# Shaping a nanobody against CutA1

Let's begin with an aspartate. It sits in a loop of our target, the bacterial divalent ion tolerance protein CutA1, and our starting nanobody surrounds it with side chains from all three binding loops, or CDRs. Every structure and outcome here is a computed prediction, untested by experiment.

Here is the target: MRYCVVITTCAKKEEAEALAAKILEKKLAACVQLSEIQSFYEWDGKICNVSEIKLMLKTRTVLYPQLEACIVENHRYDVPEIIQLPIHAGLNAYLNWLNDVTQGGDAEE

And the starting binder: QLQLVESGGGLVQAGGSMRLSCAASRNIDSFAMGWHRQAPGKQRELVAKILDKYIKYADSVKGRFTISRDNTKNTVYLQMNSLKVEDTAVYYCAATPVNSLEKYWGQGTQVTVSS

Modelled complex:
């Protein structure tokens, strides 16, 4: 797939905003969408329920390695959640815009 | 639930080499691992950290120290070359779980570099 969504999470909105700004500054994503979420998971034998900020990043698949590295470098967690979901289809005008505003898009990487 | 035990510290001459080891009490595949140090009168500082292929070093040790890990032995290493008197400190092993700022710490091992 030529395009993808990358998901990561931050504990606080301010952290998510700072990470989003860094990613956009480097043109590693066209759009970073933030949403407030509740996360349930087991930790140390207990079910935890915490508030977090989910980041959904729209980008080109070829940029994923650089995007992952950027997130690891700039994330407050040493082991953040980072996963990639392929985009099977989208409106051509939107995907063309996604390509044009990300690093190296005009050069057909 | 994770215990870390450092070893390999001691006295070494400036310009020498030393290798520190950190044994974990359980599997460390999902942890970021690192070494920190604390010199007398100073705050604890990051020396090196490793998460899969991502490795970061403090500027003061780049080119002289190498962090590595062997997940099959639940062990992390710090190879220290070209040691300087200013590298004298207690060295601590640290492990960080997924999505956390909290670290598991070892008890520390003393490294003393004499001129």
């Amino acid at each position: 797939m030529r395009y993808c969504v990358v998901i990561t999470t931050c504990a606080k909105k301010e952290e998510a905003e700072a990470l989003a700004a860094k990613i956009l500054e480097k043109k590693l994503a066209a759009c970073v969408q933030l949403s407030e979420i509740q996360s349930f998971y087991e930790w140390d034998g207990k079910i935890c329920n915490v508030s977090e900020i989910k980041l959904m990043l729209k980008t080109r698949t070829v940029l994923y390695p650089q995007l992952e590295a950027c997130i690891v470098e700039n994330h407050r967690y040493d082991v953040p959640e980072i996963i990639q979901l392929p985009i099977h289809a989208g409106l051509n005008a939107y995907l063309n815009w996604l390509n044009d505003v990300t690093q190296g898009g005009d050069a057909e990487e | 639930q994770l215990q870390l035990v450092e070893s390999g510290g001691g006295l070494v001459q400036a310009g020498g080499s030393m290798r520190l080891s950190c044994a974990a009490s359980r599997n460390i595949d999902s942890f970021a691992m690192g070494w920190h140090r604390q010199a007398p009168g100073k705050q604890r500082e990051l020396v090196a950290k490793i998460l899969d292929k991502y490795i970061k070093y403090a500027d003061s040790v780049k080119g002289r120290f190498t962090i590595s890990r062997d997940n099959t032995k639940n062990t992390v290493y710090l190879q220290m070359n070209s040691l300087k008197v200013e590298d004298t400190a207690v060295y601590y092993c640290a492990a960080t779980p997924v999505n956390s700022l909290e670290k598991y710490w070892g008890q520390g091992t003393q490294v003393t570099v004499s001129s």

Numbering is sequential along each chain. That aspartate is D78: binder K49 and K103 form salt bridges with it, T96 hydrogen-bonds to it, and A32 rests against it. Elsewhere, CDR2 meets a target helix while CDR3 follows the D78 loop. This binder is our working design, and we judge each new design against the best so far.

## Y54V and L101D

Y54V with L101D gives a large predicted loss. In CDR2, binder Y54 hydrogen-bonds to target E68 and covers A69 and V72; in CDR3, L101 lies against target R76 and Y77. The edited binder cannot be placed reliably, so we have no new contacts to interpret.

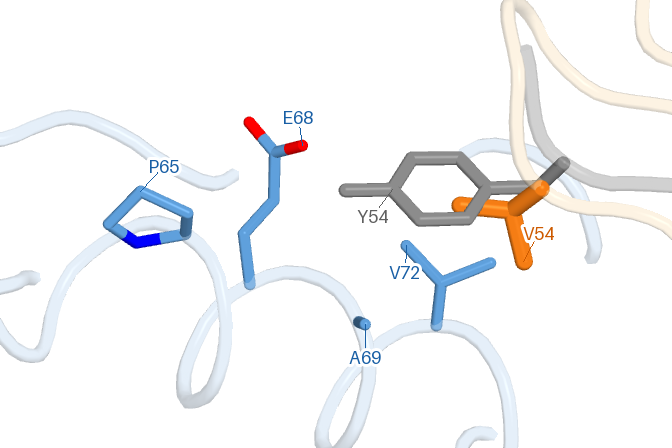
Binder Y54V, with the old side chain gray, the new one orange, and target P65, E68, A69 and V72 blue. In every panel, a dashed line is a polar contact in that particular model; a bond that most other predictions lack is treated as absent in the text.

## N99F and K103V

Pairing N99F with K103V in CDR3 also brings a large predicted loss. Binder N99 hydrogen-bonds to the backbones of target V79 and E81, and K103 pairs with D78. Removing two polar side chains plausibly hurts, but no dependable binding arrangement emerges to confirm that.

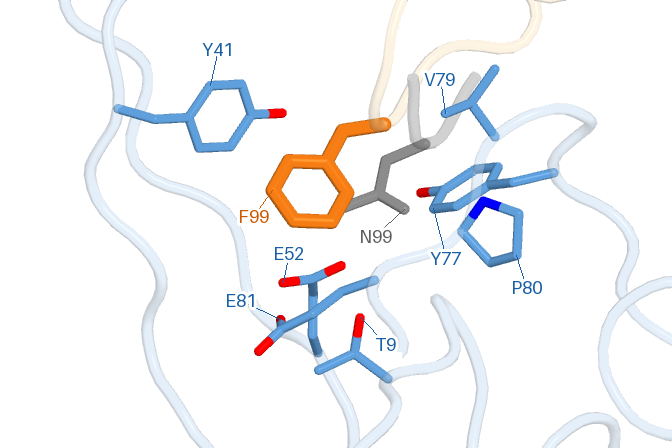
Binder N99F among target Y41, E52, Y77, V79 and E81.

## Y104F

Y104F leaves the prediction essentially unchanged. Without its hydroxyl, this CDR3 ring goes from grazing target W43 to resting against it. The closer contact earns nothing, so we keep tyrosine.

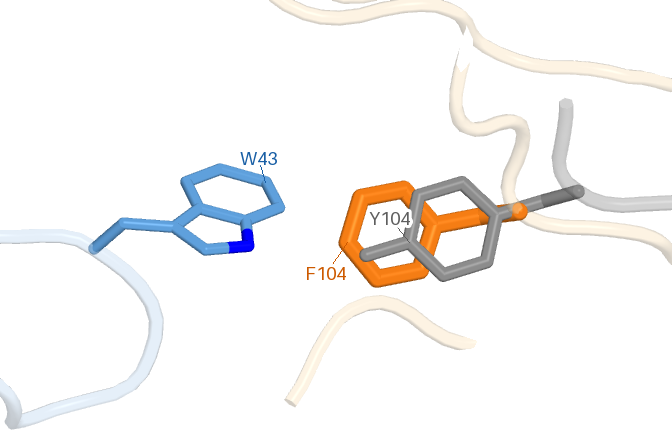
Binder Y104F beside target W43.

## N99W and S100L

With N99W and S100L, we get a predicted loss. Binder W99 meets target S39 and Y41, while position 100 trades faint contact with Y77 and D78 for packing against W43. The hydrogen bonds to target V79 and E81 disappear, and the added hydrophobic contact apparently fails to compensate.

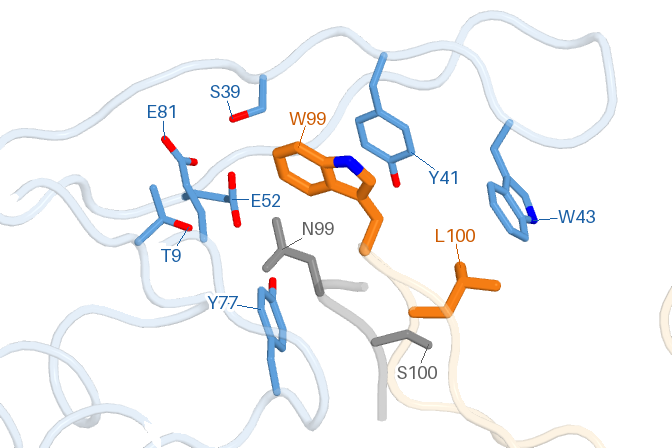
Binder N99W and S100L with target S39, Y41, W43 and Y77.

## F31L and N99S

F31L with N99S comes out about level. Binder position 31, in CDR1, stays at the fringe. S99 drops the bond to target E81 but keeps the Y77 contact and the backbone bond to V79, suggesting that the E81 bond is dispensable. Neither edit is kept.

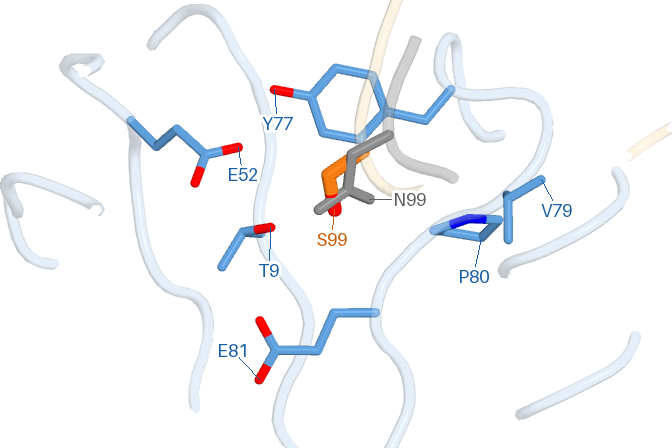
Binder N99S near target Y77, V79 and E81.

## L51I and L101Y

L51I and L101Y make no appreciable predicted difference. In CDR2, position 51 shifts from target V72 and V79 to D78. Binder Y101 retains target R76 and Y77, reaches A11 and hydrogen-bonds to E15, while binder K53 gains a salt bridge to E68. More contacts need not mean a better design, and we leave these edits behind.

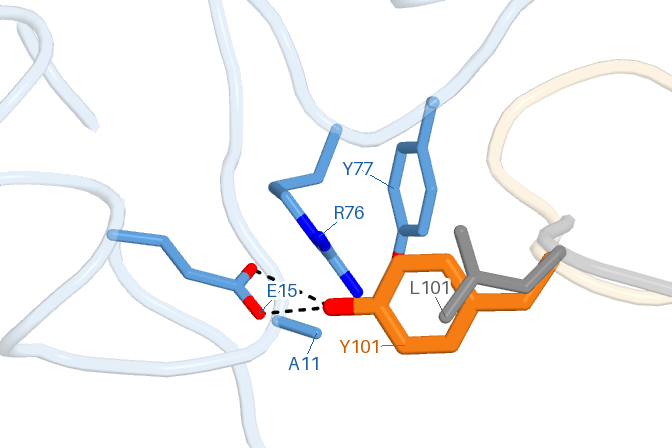
Binder L101Y with target A11, E15, R76 and Y77.

## P97V

The prediction holds steady for P97V. Valine only brushes target W43, where the CDR3 proline sits snugly. Binder N99 gains a hydrogen bond to target T9 as binder T96 loses its bond to D78, perhaps an even trade. Proline stays.

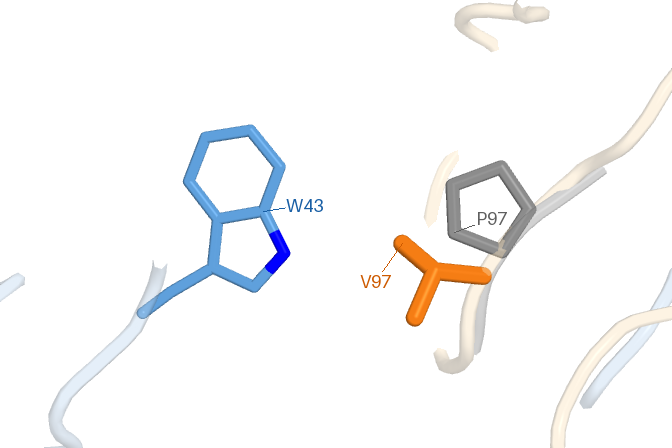
Binder P97V next to target W43.

## Y54W and V98Y

Combining Y54W and V98Y produces a predicted loss. Binder W54 preserves the helix contacts, Y98 extends from target V79 to P80 and E81, and binder N99 switches a hydrogen bond from E81 to E52. These contacts don't explain the setback.

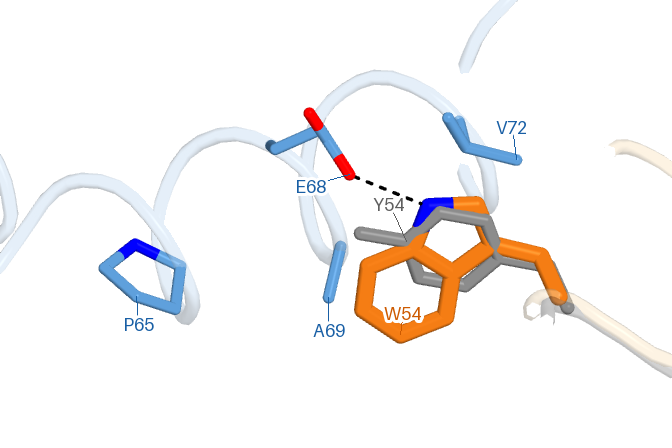
Binder Y54W against target P65, E68, A69 and V72.

## V98Y and S100T

V98Y with S100T delivers a predicted gain. Where valine meets only target V79, binder Y98 spreads across Y41, V79, P80 and E81; T100 remains peripheral. Binder N99 exchanges its E81 bond for bonds to target Y41 and E52, and binder L51 loosens from V79.

The broader ring and rearranged bonds may help, though we can't separate the edits. Since Y98 also appears in the previous design, Y54W becomes the likelier culprit there. Y98 and T100 enter the working design.

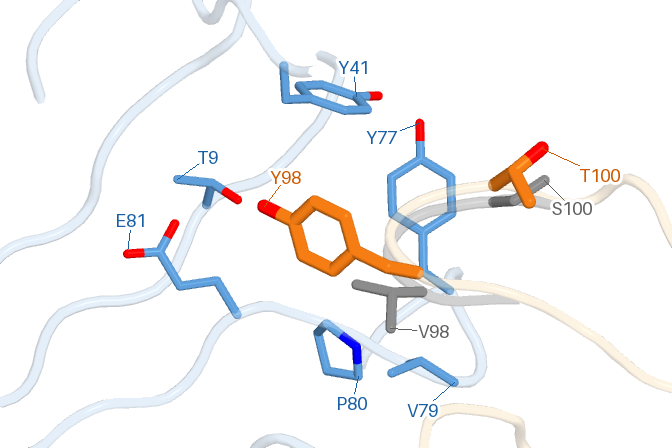
Binder V98Y and S100T with target Y41, Y77, V79, P80 and E81.

## Y54H and Y104R

Y54H plus Y104R is predicted to be roughly neutral. Binder H54, another polar ring, keeps the target E68 bond and the helix packing. R104 turns a glancing contact with target D44 into a salt bridge. We adopt neither.

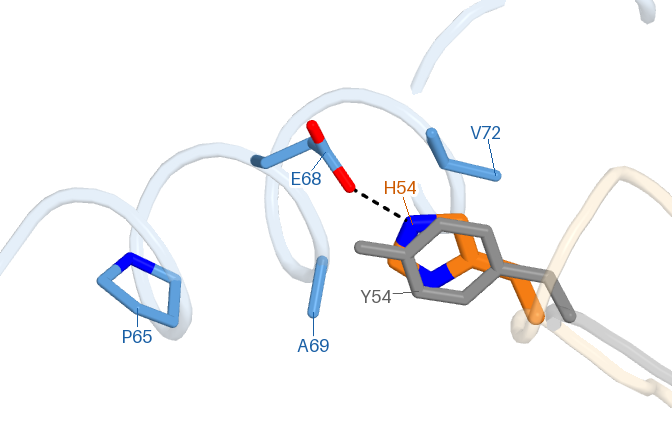
Binder Y54H facing target P65, E68, A69 and V72.

## Y54R and P97F

Y54R and P97F lead to a large predicted loss. Binder R54 forms a salt bridge with target E68 but leaves A69, while F97 still meets W43. Binder Y98 loses target V79 and P80, although N99 adds a backbone hydrogen bond with Y41. Lost packing may outweigh the new polar contacts.

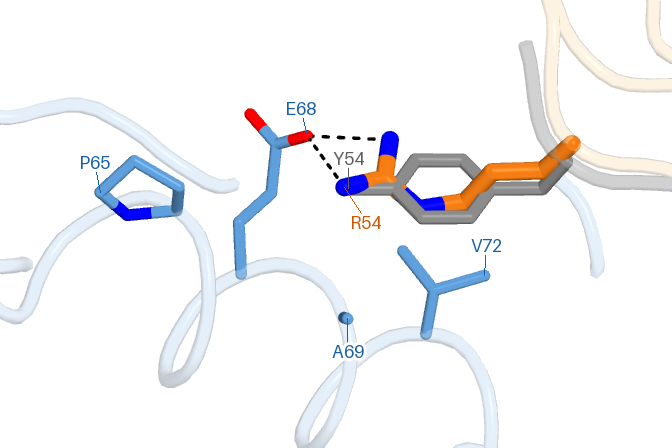
Binder Y54R beside target P65, E68, A69 and V72.

## Y54L and T96H

For Y54L with T96H, the predicted loss is large. Leucine cannot supply tyrosine's hydrogen bond to target E68, and histidine adds bulk where threonine meets D78. Either could matter, but the modelled complex is too uncertain to say.

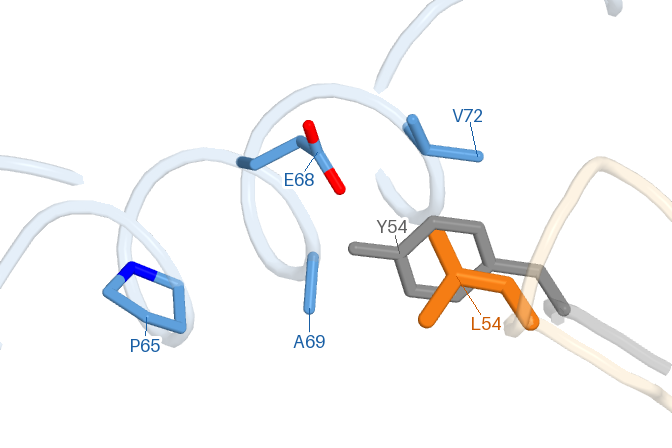
Binder Y54L near target P65, E68, A69 and V72.

## Y54R and T96H

Put Y54R with T96H, and we again see a large predicted loss. Binder R54 pairs with target E68 and gives up A69. H96 still hydrogen-bonds to D78, yet binder A32 loses D78, Y98 loses P80, and N99 loses its Y41 bond. Histidine may crowd its neighbours, though arginine could share the blame.

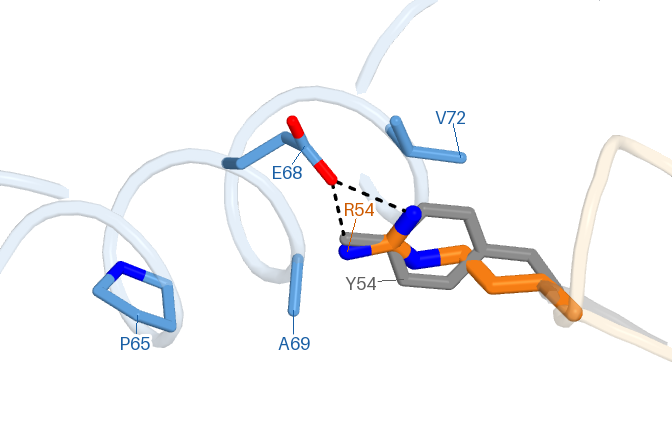
Binder Y54R with target P65, E68, A69 and V72.

## L51V and L101E

L51V and L101E yield a predicted gain. Binder position 51 makes only light contact before and after. E101 keeps leucine's packing against target R76 and Y77 and adds a salt bridge to R76. That charge pair is the likeliest explanation, though it isn't tested alone. The earlier design with aspartate here fares badly, but has a shorter acid and also carries Y54V. We carry V51 and E101 forward.

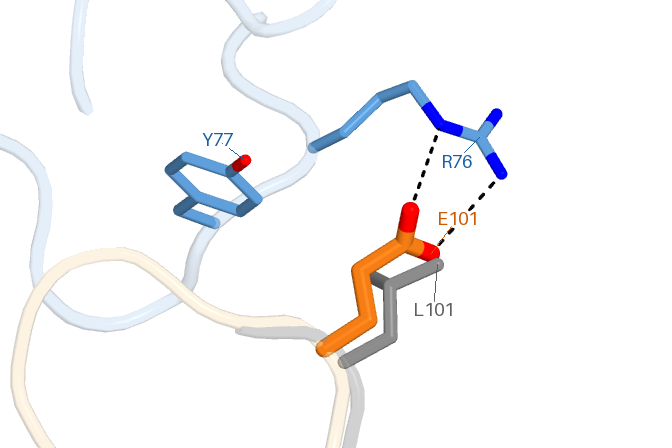
Binder L101E alongside target R76 and Y77.

## T96S

T96S alone brings a predicted gain. In the current working design, binder T96 touches target D78 but no longer hydrogen-bonds to it; serine does both. Shedding a methyl group probably lets the hydroxyl aim better at the carboxylate. S96 joins the working design.

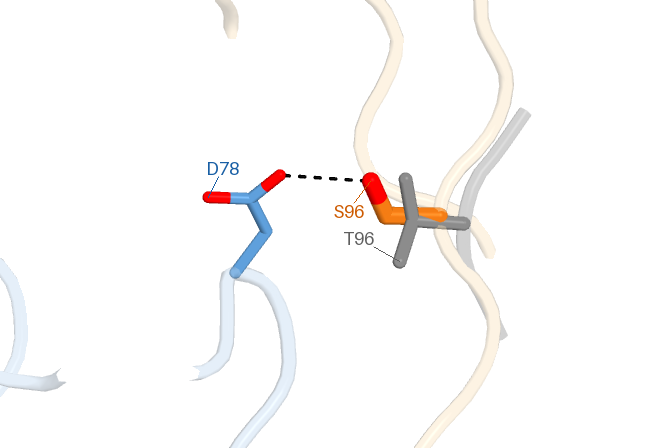
Binder T96S at target D78.

## P97T

P97T results in a predicted loss. Both side chains lie against target W43, so the contacts offer no explanation. Proline's rigidity can't be the whole story, since valine is tolerated earlier; a polar group may suit this spot less well.

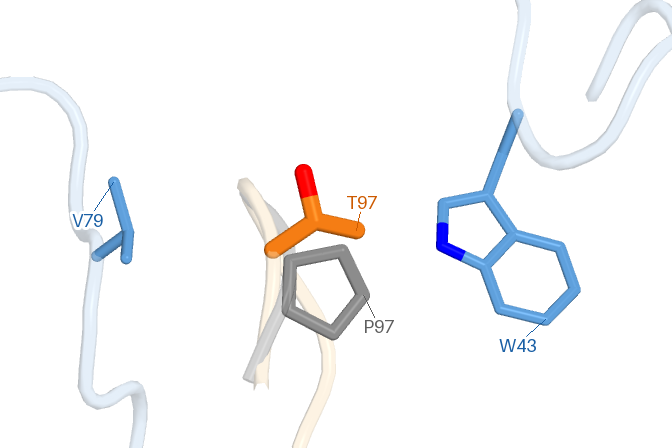
Binder P97T near target W43 and V79.

## N99P

From N99P comes a large predicted loss. Proline has no backbone NH and no polar side chain, which likely explains why the backbone bond to target V79 and the bonds to Y41 and E52 vanish. It still touches Y41, and target Y77 gains a backbone bond with P99 and contact with binder Y98, without rescuing the design.

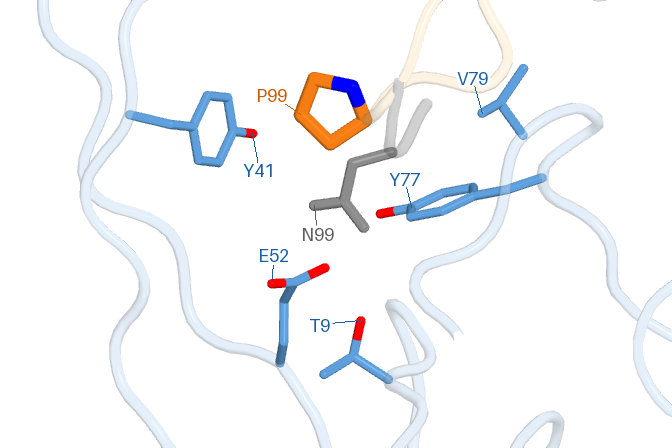
Binder N99P among target Y41, E52, Y77 and V79.

## N99H

N99H shows a predicted loss. Histidine preserves asparagine's bonds to target Y41, E52 and V79, and adds packing against E52. Nothing in those contacts accounts for the result, though the larger ring may fit less comfortably.

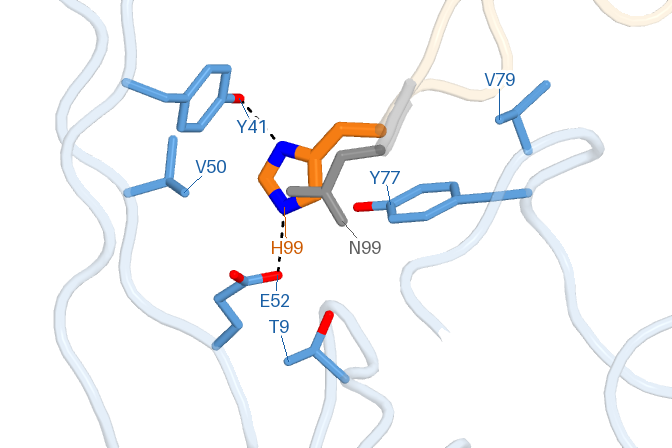
Binder N99H with target Y41, V50, E52, Y77 and V79.

## What CutA1 wants from a binder

The best design overall carries L51V, T96S, V98Y, S100T and L101E. It is a large predicted gain over the start, with a confidently modelled interface.

Its sequence is: QLQLVESGGGLVQAGGSMRLSCAASRNIDSFAMGWHRQAPGKQRELVAKIVDKYIKYADSVKGRFTISRDNTKNTVYLQMNSLKVEDTAVYYCAASPYNTEEKYWGQGTQVTVSS

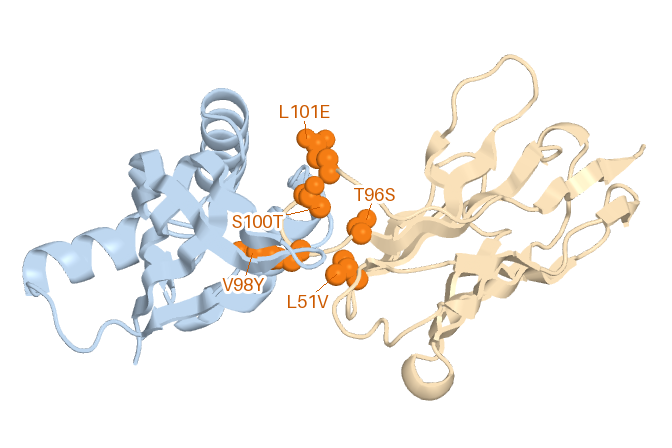
The whole final complex, with the target pale blue, the binder pale orange and side chains that differ from the start as orange spheres.

So we return to target D78. The predictions favor surrounding it with binder lysines 49 and 103, A32, and a small hydrogen-bond donor, serine, at 96. On the target helix, they favor a polar ring at binder 54, tyrosine or perhaps histidine, bonding to E68 and covering A69 and V72, while binder K56 pairs with E73.

Along CDR3, they favor proline at 97 against target W43 and a compact polar residue at 99, where asparagine bonds to target Y41, E52 and the V79 backbone. Tyrosine at 98, which ends up against target E81, and glutamate at 101, which pairs with R76 despite the nearby negative charge of target E15, both look useful, though each arrives with a partner edit.

The predictions argue against proline or bulky rings at binder 99 and threonine at 97. Less certainly, because the evidence comes from paired edits, they also discourage histidine at 96, phenylalanine at 97, removing the charge at 103, and aliphatic residues, arginine or tryptophan at 54.